User: The site on this bacterial acylphosphatase mixes greasy side chains with charged ones, mostly acidic, across helix and strand. How does a nanobody cover the hydrophobic parts without burying charges that have no partner?

The target is: MKHWNISVRGKVQGVYFRLTTKAVADQLGVKGFVSNLPDGSVYIEAEGDDFALASLLEFCEEGPERAEVAEVSATDGEWKGFRNFEVLKKVSH

The starting nanobody is: QVQLVESGGGLVQPGGSLRLSCVASGFTKSNNEDDFMGWFRQAPGKEREGLSLITPYDDDKTSYSDSVKGRFTISRDNAKNTVYLQMNSLKPEDTAVYYCVANETVGGIVRTYWGQGTQVTVSS

Folding the sequences together gives this model.
């Protein structure tokens, strides 16, 4: 089980990115959250096994049909023990 | 740069076998036990599905999805920088493009690499 921090840039807000990410994460058993940031990016923290996390990252690189993904970056992080995968309305700063 | 090149796909009858190879080059050597190599596949109209993973620096610890457990075997050859997928008892539902995957984490940065894929078709 690992924790990845994922940042997605491009035309990625207002295209159902967060809702689609939740659906994918739930199918994969990934826990964490997805949010829109003020700079126009989508930010995700994801916890799961290697299969699930690799699959989620590939989804982020492709994006939902209306998205135009320009860049995806990921870093590992400390385990936080998320119990669900949540769509957040807004992340401060 | 990191490159992954798959080979060994083709047309095979149900119940048959194939052995896929993935040759890797350009990797930064790492002893992070989170690093892995492995295989995914994507059938027409379906999502990319994880099949098997192996950890090169962790005594070849392996894992398998339930859909292939007992039929597929992952292995590697350190001297050749190659990962294999032995596929036995193949079924029509195994028809897909098979992708090699590699993941490395260097200085906290996660990088995942994919090959271009090799087609496997299981048909009479």
């Amino acid at each position: 089980m690992k924790h990845w921090n994922i940042s997605v840039r491009g035309k990625v807000q207002g295209v159902y990115f967060r809702l689609t990410t939740k659906a994918v994460a739930d199918q994969l058993g990934v826990k964490g959250f997805v949010s829109n940031l003020p700079d126009g990016s989508v930010y995700i923290e994801a916890e799961g096994d290697d299969f699930a996390l690799a699959s989620l990252l590939e989804f982020c690189e492709e994006g939902p049909e209306r998205a135009e993904v320009a860049e995806v970056s990921a870093t590992d992080g400390e385990w936080k023990g998320f119990r669900n995968f949540e769509v957040l309305k807004k992340v401060s700063h | 740069q990191v490159q992954l090149v798959e080979s060994g796909g083709g047309l095979v009858q149900p119940g048959g076998s194939l052995r896929l190879s993935c040759v890797a080059s350009g990797f930064t050597k790492s002893n992070n036990e989170d690093d892995f190599m492995g295989w995914f596949r994507q059938a027409p109209g379906k999502e990319r599905e994880g099949l098997s993973l192996i950890t090169p620096y962790d005594d070849d610890k392996t894992s398998y999805s339930d859909s292939v457990k007992g039929r597929f075997t992952i292995s590697r050859d350190n001297a050749k920088n190659t990962v294999y997928l032995q596929m036995n008892s193949l079924k029509p539902e195994d028809t897909a493009v098979y992708y090699c995957v590699a993941n490395e984490t260097v200085g906290g940065i996660v990088r995942t690499y994919w090959g271009q894929g090799t087609q496997v078709t299981v048909s009479s």

Model: Structures and mutation effects here are all computed predictions, not measurements. Numbering runs sequentially along each chain, without an antibody scheme.

The binder's CDR3 loop pairs with a target strand, G108 and V110 making backbone hydrogen bonds to target D76 and A74. Binder F36, F40 and L53 cover the helical patch around target D50 and F51, while binder R48 and W114 rest against target E58.

User: Is the T112L mutant a stronger binder than the starting design?

Model: Yes, it is predicted to be much stronger, and it becomes the current lead. In CDR3, threonine only grazes target W4 and L57, whereas leucine settles against target A54 and L57. A larger nonpolar side chain probably covers this hydrophobic stretch of helix better, even though binder N103 slips off target W4.

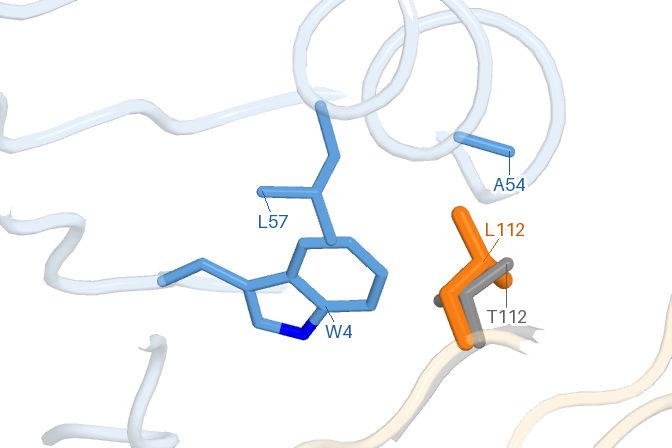
T112L beside target W4, A54 and L57, with the old side chain gray, the new one orange and target residues blue. Each close-up shows one of several predicted models, with close polar atoms joined by dashes; the text goes by what most predictions agree on, which may be fewer bonds.

User: So if I introduce V110I, does binding go down?

Model: Yes, predicted binding drops, so the lead keeps valine. Both CDR3 residues touch target W4, A74, T75 and D76 and make the backbone bond to A74. Isoleucine adds a carbon but no new partner, and the contacts don't explain the loss.

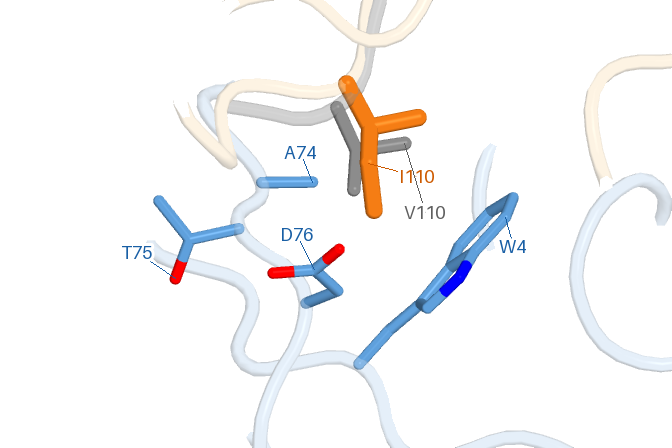
V110I among target W4, A74, T75 and D76.

User: After N31P+N103I+V110I, how well does this binder bind?

Model: Less well than the current lead, according to the prediction. CDR1 position 31 stays clear of the target, and I110 repeats valine's contacts. In CDR3, N103 only brushes target K2, while I103 lies against target W4. However, binder L112 leaves target A54, and binder D34 nears the like-charged target D76, which may outweigh the new packing.

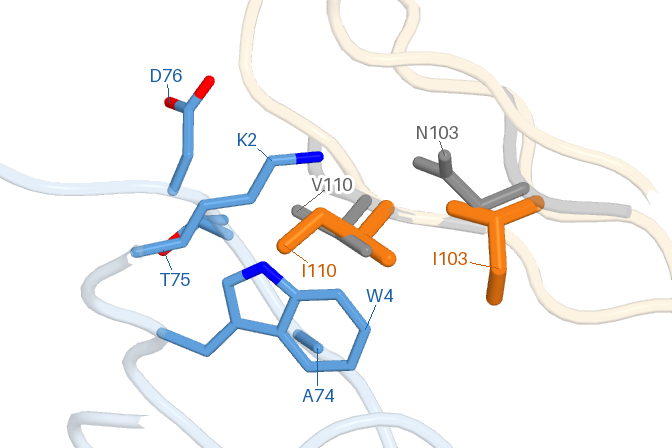
N103I and V110I with target K2, W4 and A74 to D76.

User: Does N31S+N32D+F36E weaken or strengthen the association with the target?

Model: It weakens the predicted association greatly, leaving no reliable binding arrangement. Of these CDR1 positions, only F36 steadily touches the target in the lead, at D50 and A54. Glutamate there could be repelled by target D50, though its effect can't be separated from the other two.

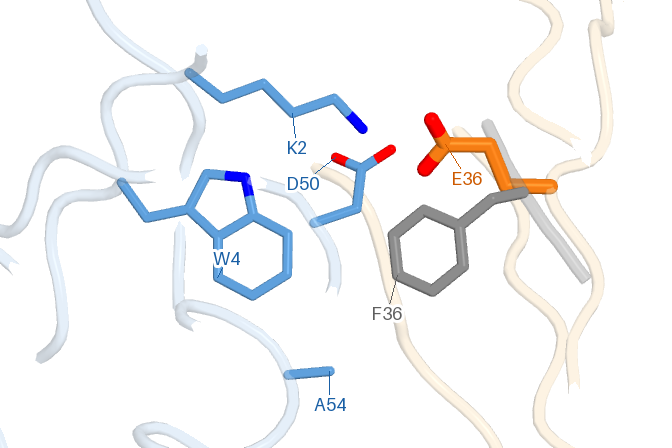
F36E laid onto the earlier design's pose, near target K2, W4, D50 and A54.

User: Is binding gained or reduced with D34Y+F36R+V110Y?

Model: Sharply reduced in the prediction, and the binder can't be placed with confidence. In the lead, CDR1 residue D34 has a backbone hydrogen bond with target K2, F36 covers target D50 and A54, and V110 sits on the target strand. Changing all three may disturb too much at once.

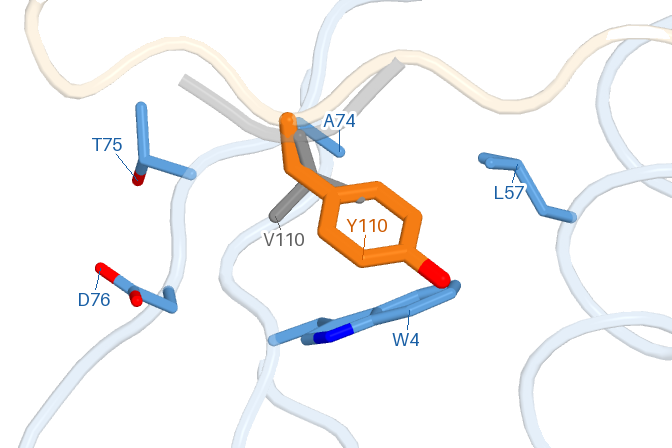
V110Y overlaid on the earlier design's pose, with target W4, L57 and A74 to D76.

User: Is the D58R+T105Y mutant a stronger binder than the current lead?

Model: Yes, it is predicted to be stronger, and both mutations carry forward. In CDR3, T105 touches only target D76; tyrosine keeps that contact and adds packing and a hydrogen bond with target W4. Binder D34 trades its backbone bond to target K2 for a salt bridge, binder W114 reaches target A54, and binder V110 loses target D76.

Tyrosine's ring and hydroxyl offer a plausible explanation. CDR2 position 58 has no lasting contact either way, but reversing its charge could also suit an acidic site, so neither mutation gets sole credit.

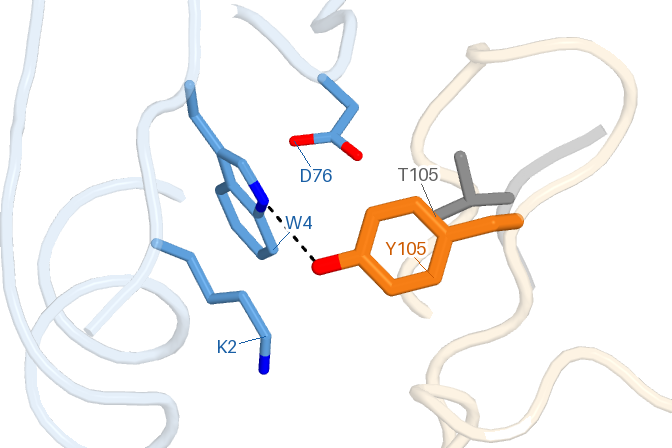
T105Y beside target K2, W4 and D76.

User: If I introduce F36R, does binding go down?

Model: Yes, computed binding drops steeply, and the lead stands. Phenylalanine rests against target D50; arginine forms a salt bridge with it but also approaches the positive target K2. In this background, the bridge apparently fails to repay that repulsion and the loss of the ring.

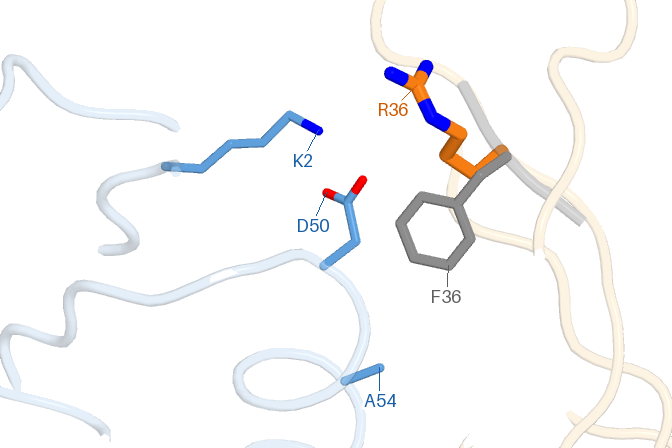
F36R near target K2, D50 and A54.

User: After N31P+V110I, how well does it bind?

Model: It is expected to bind far less well than the lead. Position 31 remains outside the interface. I110 keeps valine's contacts and adds target D76, but binder Y105 stops packing against target W4 and binder W114 leaves target A54. The cost may lie in those shifts elsewhere.

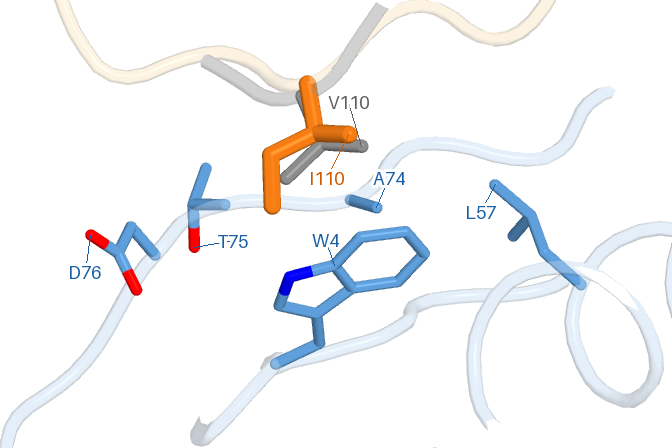
V110I with target W4, L57 and A74 to D76.

User: Does L53Y+I109H weaken or strengthen the association?

Model: It weakens the modelled association substantially. In CDR2, leucine spans target D50 and F51, while tyrosine holds only F51. In CDR3, I109 skims target A74 and T75, and histidine sits more firmly on T75. A rigid ring may fit the helix less well than leucine, but either mutation could be responsible.

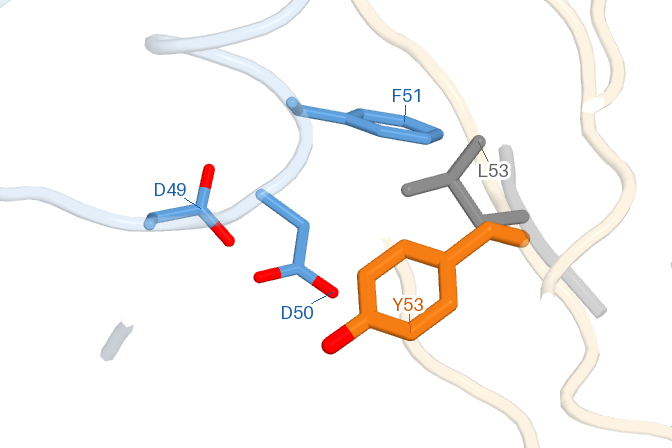
L53Y beside target D49, D50 and F51.

User: Is binding gained or reduced with D34G+Y105W?

Model: Predicted binding is greatly reduced, and no dependable complex emerges. Glycine removes the carboxylate that pairs with target K2 and may loosen CDR1. Tryptophan replaces the tyrosine that engages target W4 and D76. Either could plausibly hurt.

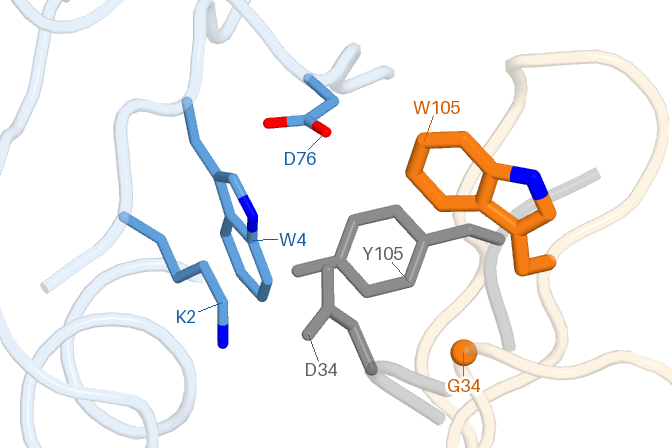
D34G and Y105W laid onto the earlier design's pose, with target K2, W4 and D76.

User: Is the F36E+V110I mutant a stronger binder than the current lead?

Model: No, it is predicted to be far weaker, with a placement too uncertain to read contacts from. In the lead, F36 lies on target D50 and V110 on the target strand. Both mutants containing F36E fare this way, which suggests, without isolating it, that an acid facing target D50 is unwelcome.

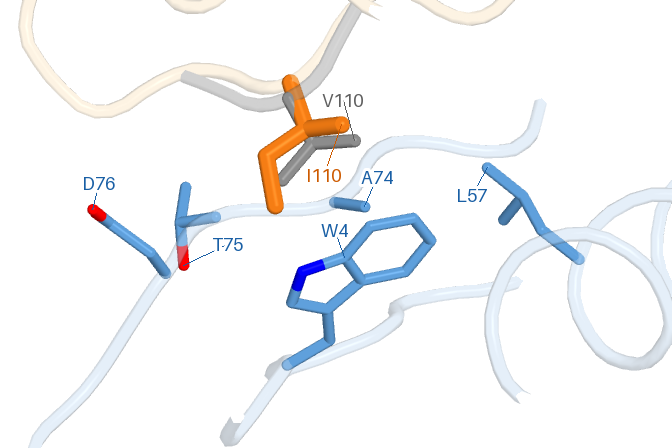
V110I near target W4, L57 and A74 to D76.

User: So if I introduce V110I alone into this lead, does binding go down?

Model: Yes, predicted binding falls a long way. Isoleucine retains valine's contacts with target W4, A74 and T75 and adds D76, while binder W114 loses target A54. The extra bulk may nudge this lead's seating on the helix, though the contacts hardly explain so large a drop.

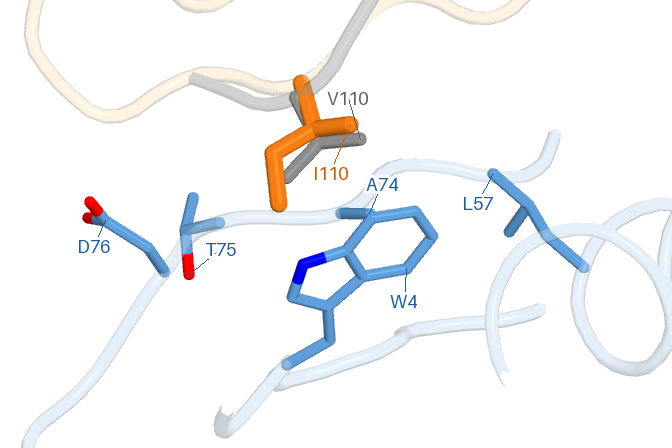
V110I against target W4, L57, A74, T75 and D76.

User: After Y105V+V110D, how well does the nanobody bind?

Model: Far less well in the prediction, which finds no convincing pose. Valine at 105 lacks tyrosine's reach and hydroxyl for engaging target W4. Aspartate at 110 would put a charge where valine meets target W4 and A74, near the acidic D76. Both look chemically unfavorable.

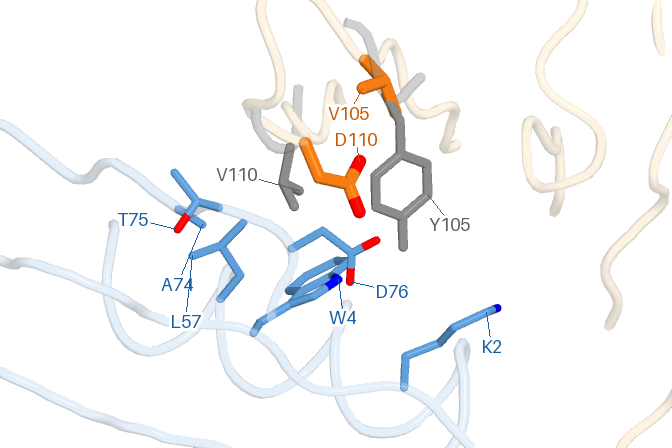
Y105V and V110D overlaid on the earlier design's pose, around target W4 and A74 to D76.

User: Does Y57E+N103I+V110I weaken or strengthen the association?

Model: It weakens it markedly, as modelled. Binder position 57, in CDR2, has no stable contact before or after. I103 presses on target W4, which asparagine only grazes, and I110 adds target D76. But binder F40 loses target F51, and binder L112 and W114 both lose target A54. Gains on the strands seem to come at the helix's expense.

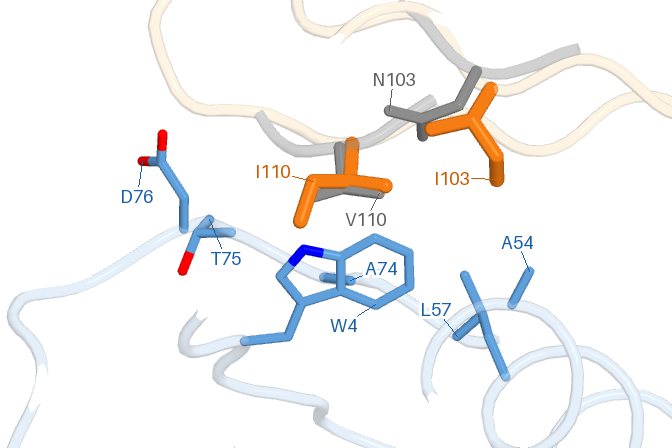
N103I and V110I with target W4, A54, L57 and A74 to D76.

User: Is binding gained or reduced with Y105W?

Model: Heavily reduced, by prediction, with no trustworthy bound structure. Tyrosine packs against target W4 and D76 and hydrogen-bonds to W4. Tryptophan is bulkier and has no hydroxyl, so this single mutation suggests that being aromatic is not enough here.

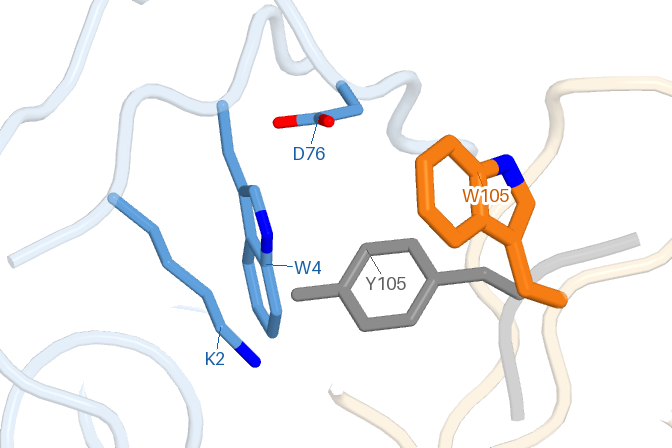
Y105W beside target K2, W4 and D76.

User: Is the N103D+G108A mutant a stronger binder than the current lead?

Model: No, it is computed to be much weaker. Position 103 goes from brushing target W4 to a salt bridge with target K2, while binder D34 exchanges its own bridge for a backbone bond. A108 keeps glycine's backbone bond to target D76. Binder F36 and S65 gain helix contacts, but binder F40 and Y105 lose packing against target F51 and W4, respectively. The two aspartates may compete for one lysine, though alanine's share is unknown.

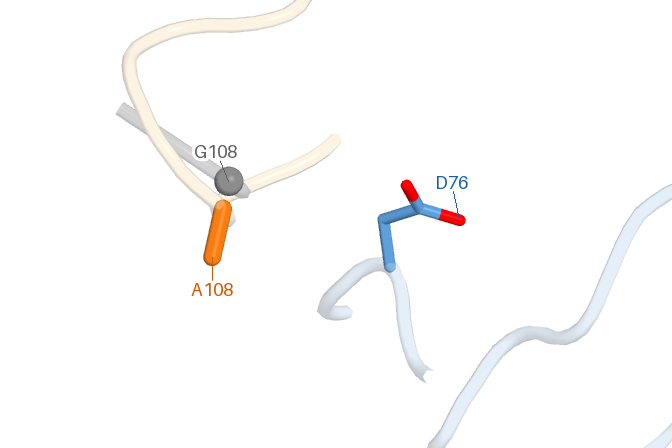
G108A next to target D76.

User: If I introduce F36R+N103I+V110I, does binding go down?

Model: No, predicted binding goes up, and this becomes the current lead. R36 replaces phenylalanine's packing with a salt bridge to target D50, still near target K2. I103 firms up the contact with target W4, and I110 adds target D76. Binder S63 gains target F51, while binder R48 and W114 lose target E58 and A54, respectively.

F36R and V110I each fare badly alone, and N103I+V110I loses in its other combinations, so the benefit appears to depend on the set. The contacts don't clearly show why.

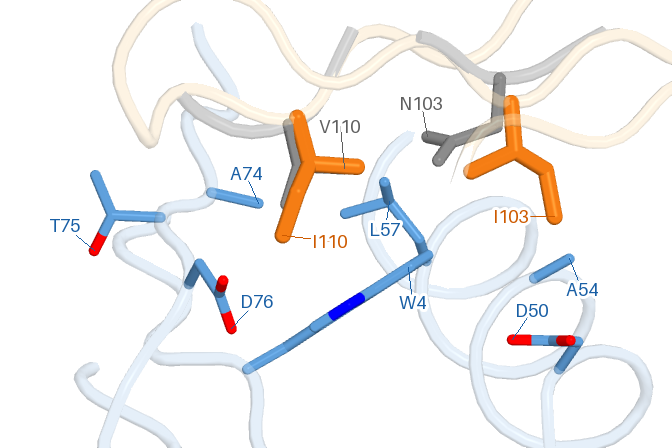
N103I and V110I with target W4, D50, A54, L57 and A74 to D76.

User: Which design is best overall, and what does this target want?

Model: The best carries F36R+D58R+N103I+T105Y+V110I+T112L. It has a confidently modelled interface and is predicted to bind far better than the start.

Its sequence is: QVQLVESGGGLVQPGGSLRLSCVASGFTKSNNEDDRMGWFRQAPGKEREGLSLITPYRDDKTSYSDSVKGRFTISRDNAKNTVYLQMNSLKPEDTAVYYCVAIEYVGGIIRLYWGQGTQVTVSS

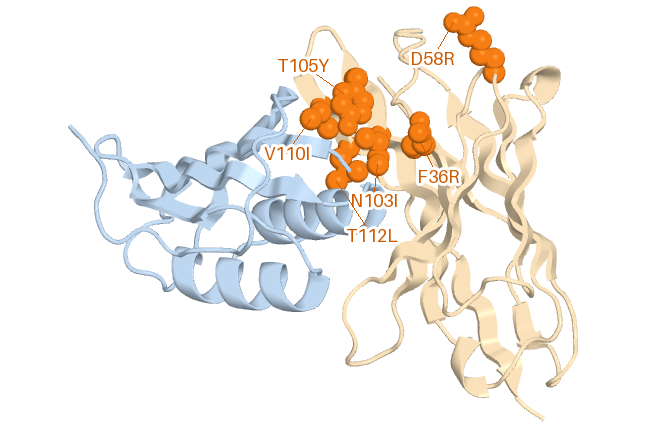
The whole final complex, with the target pale blue, the binder pale orange and side chains that differ from the start as orange spheres.

The predictions favor a CDR3 that pairs its backbone with target A74 and D76 through binder positions 110 and 108, with a branched nonpolar side chain at 110. They also favor leucine at binder 112 against target A54 and L57, the clearest single gain, and tyrosine at binder 105 against target W4. Binder F40 and L53 supply hydrophobic cover for target F51, and binder D34 supplies an acid for target K2.

At binder 36, 103 and 110, the preferred arginine, isoleucine and isoleucine come as a set; otherwise, phenylalanine at 36 and valine at 110 fare better. The predictions argue against tryptophan at binder 105 and, less certainly because they appear only alongside other mutations, against acids at 36, 103 or 110, tyrosine at 53, valine at 105 and removal of D34.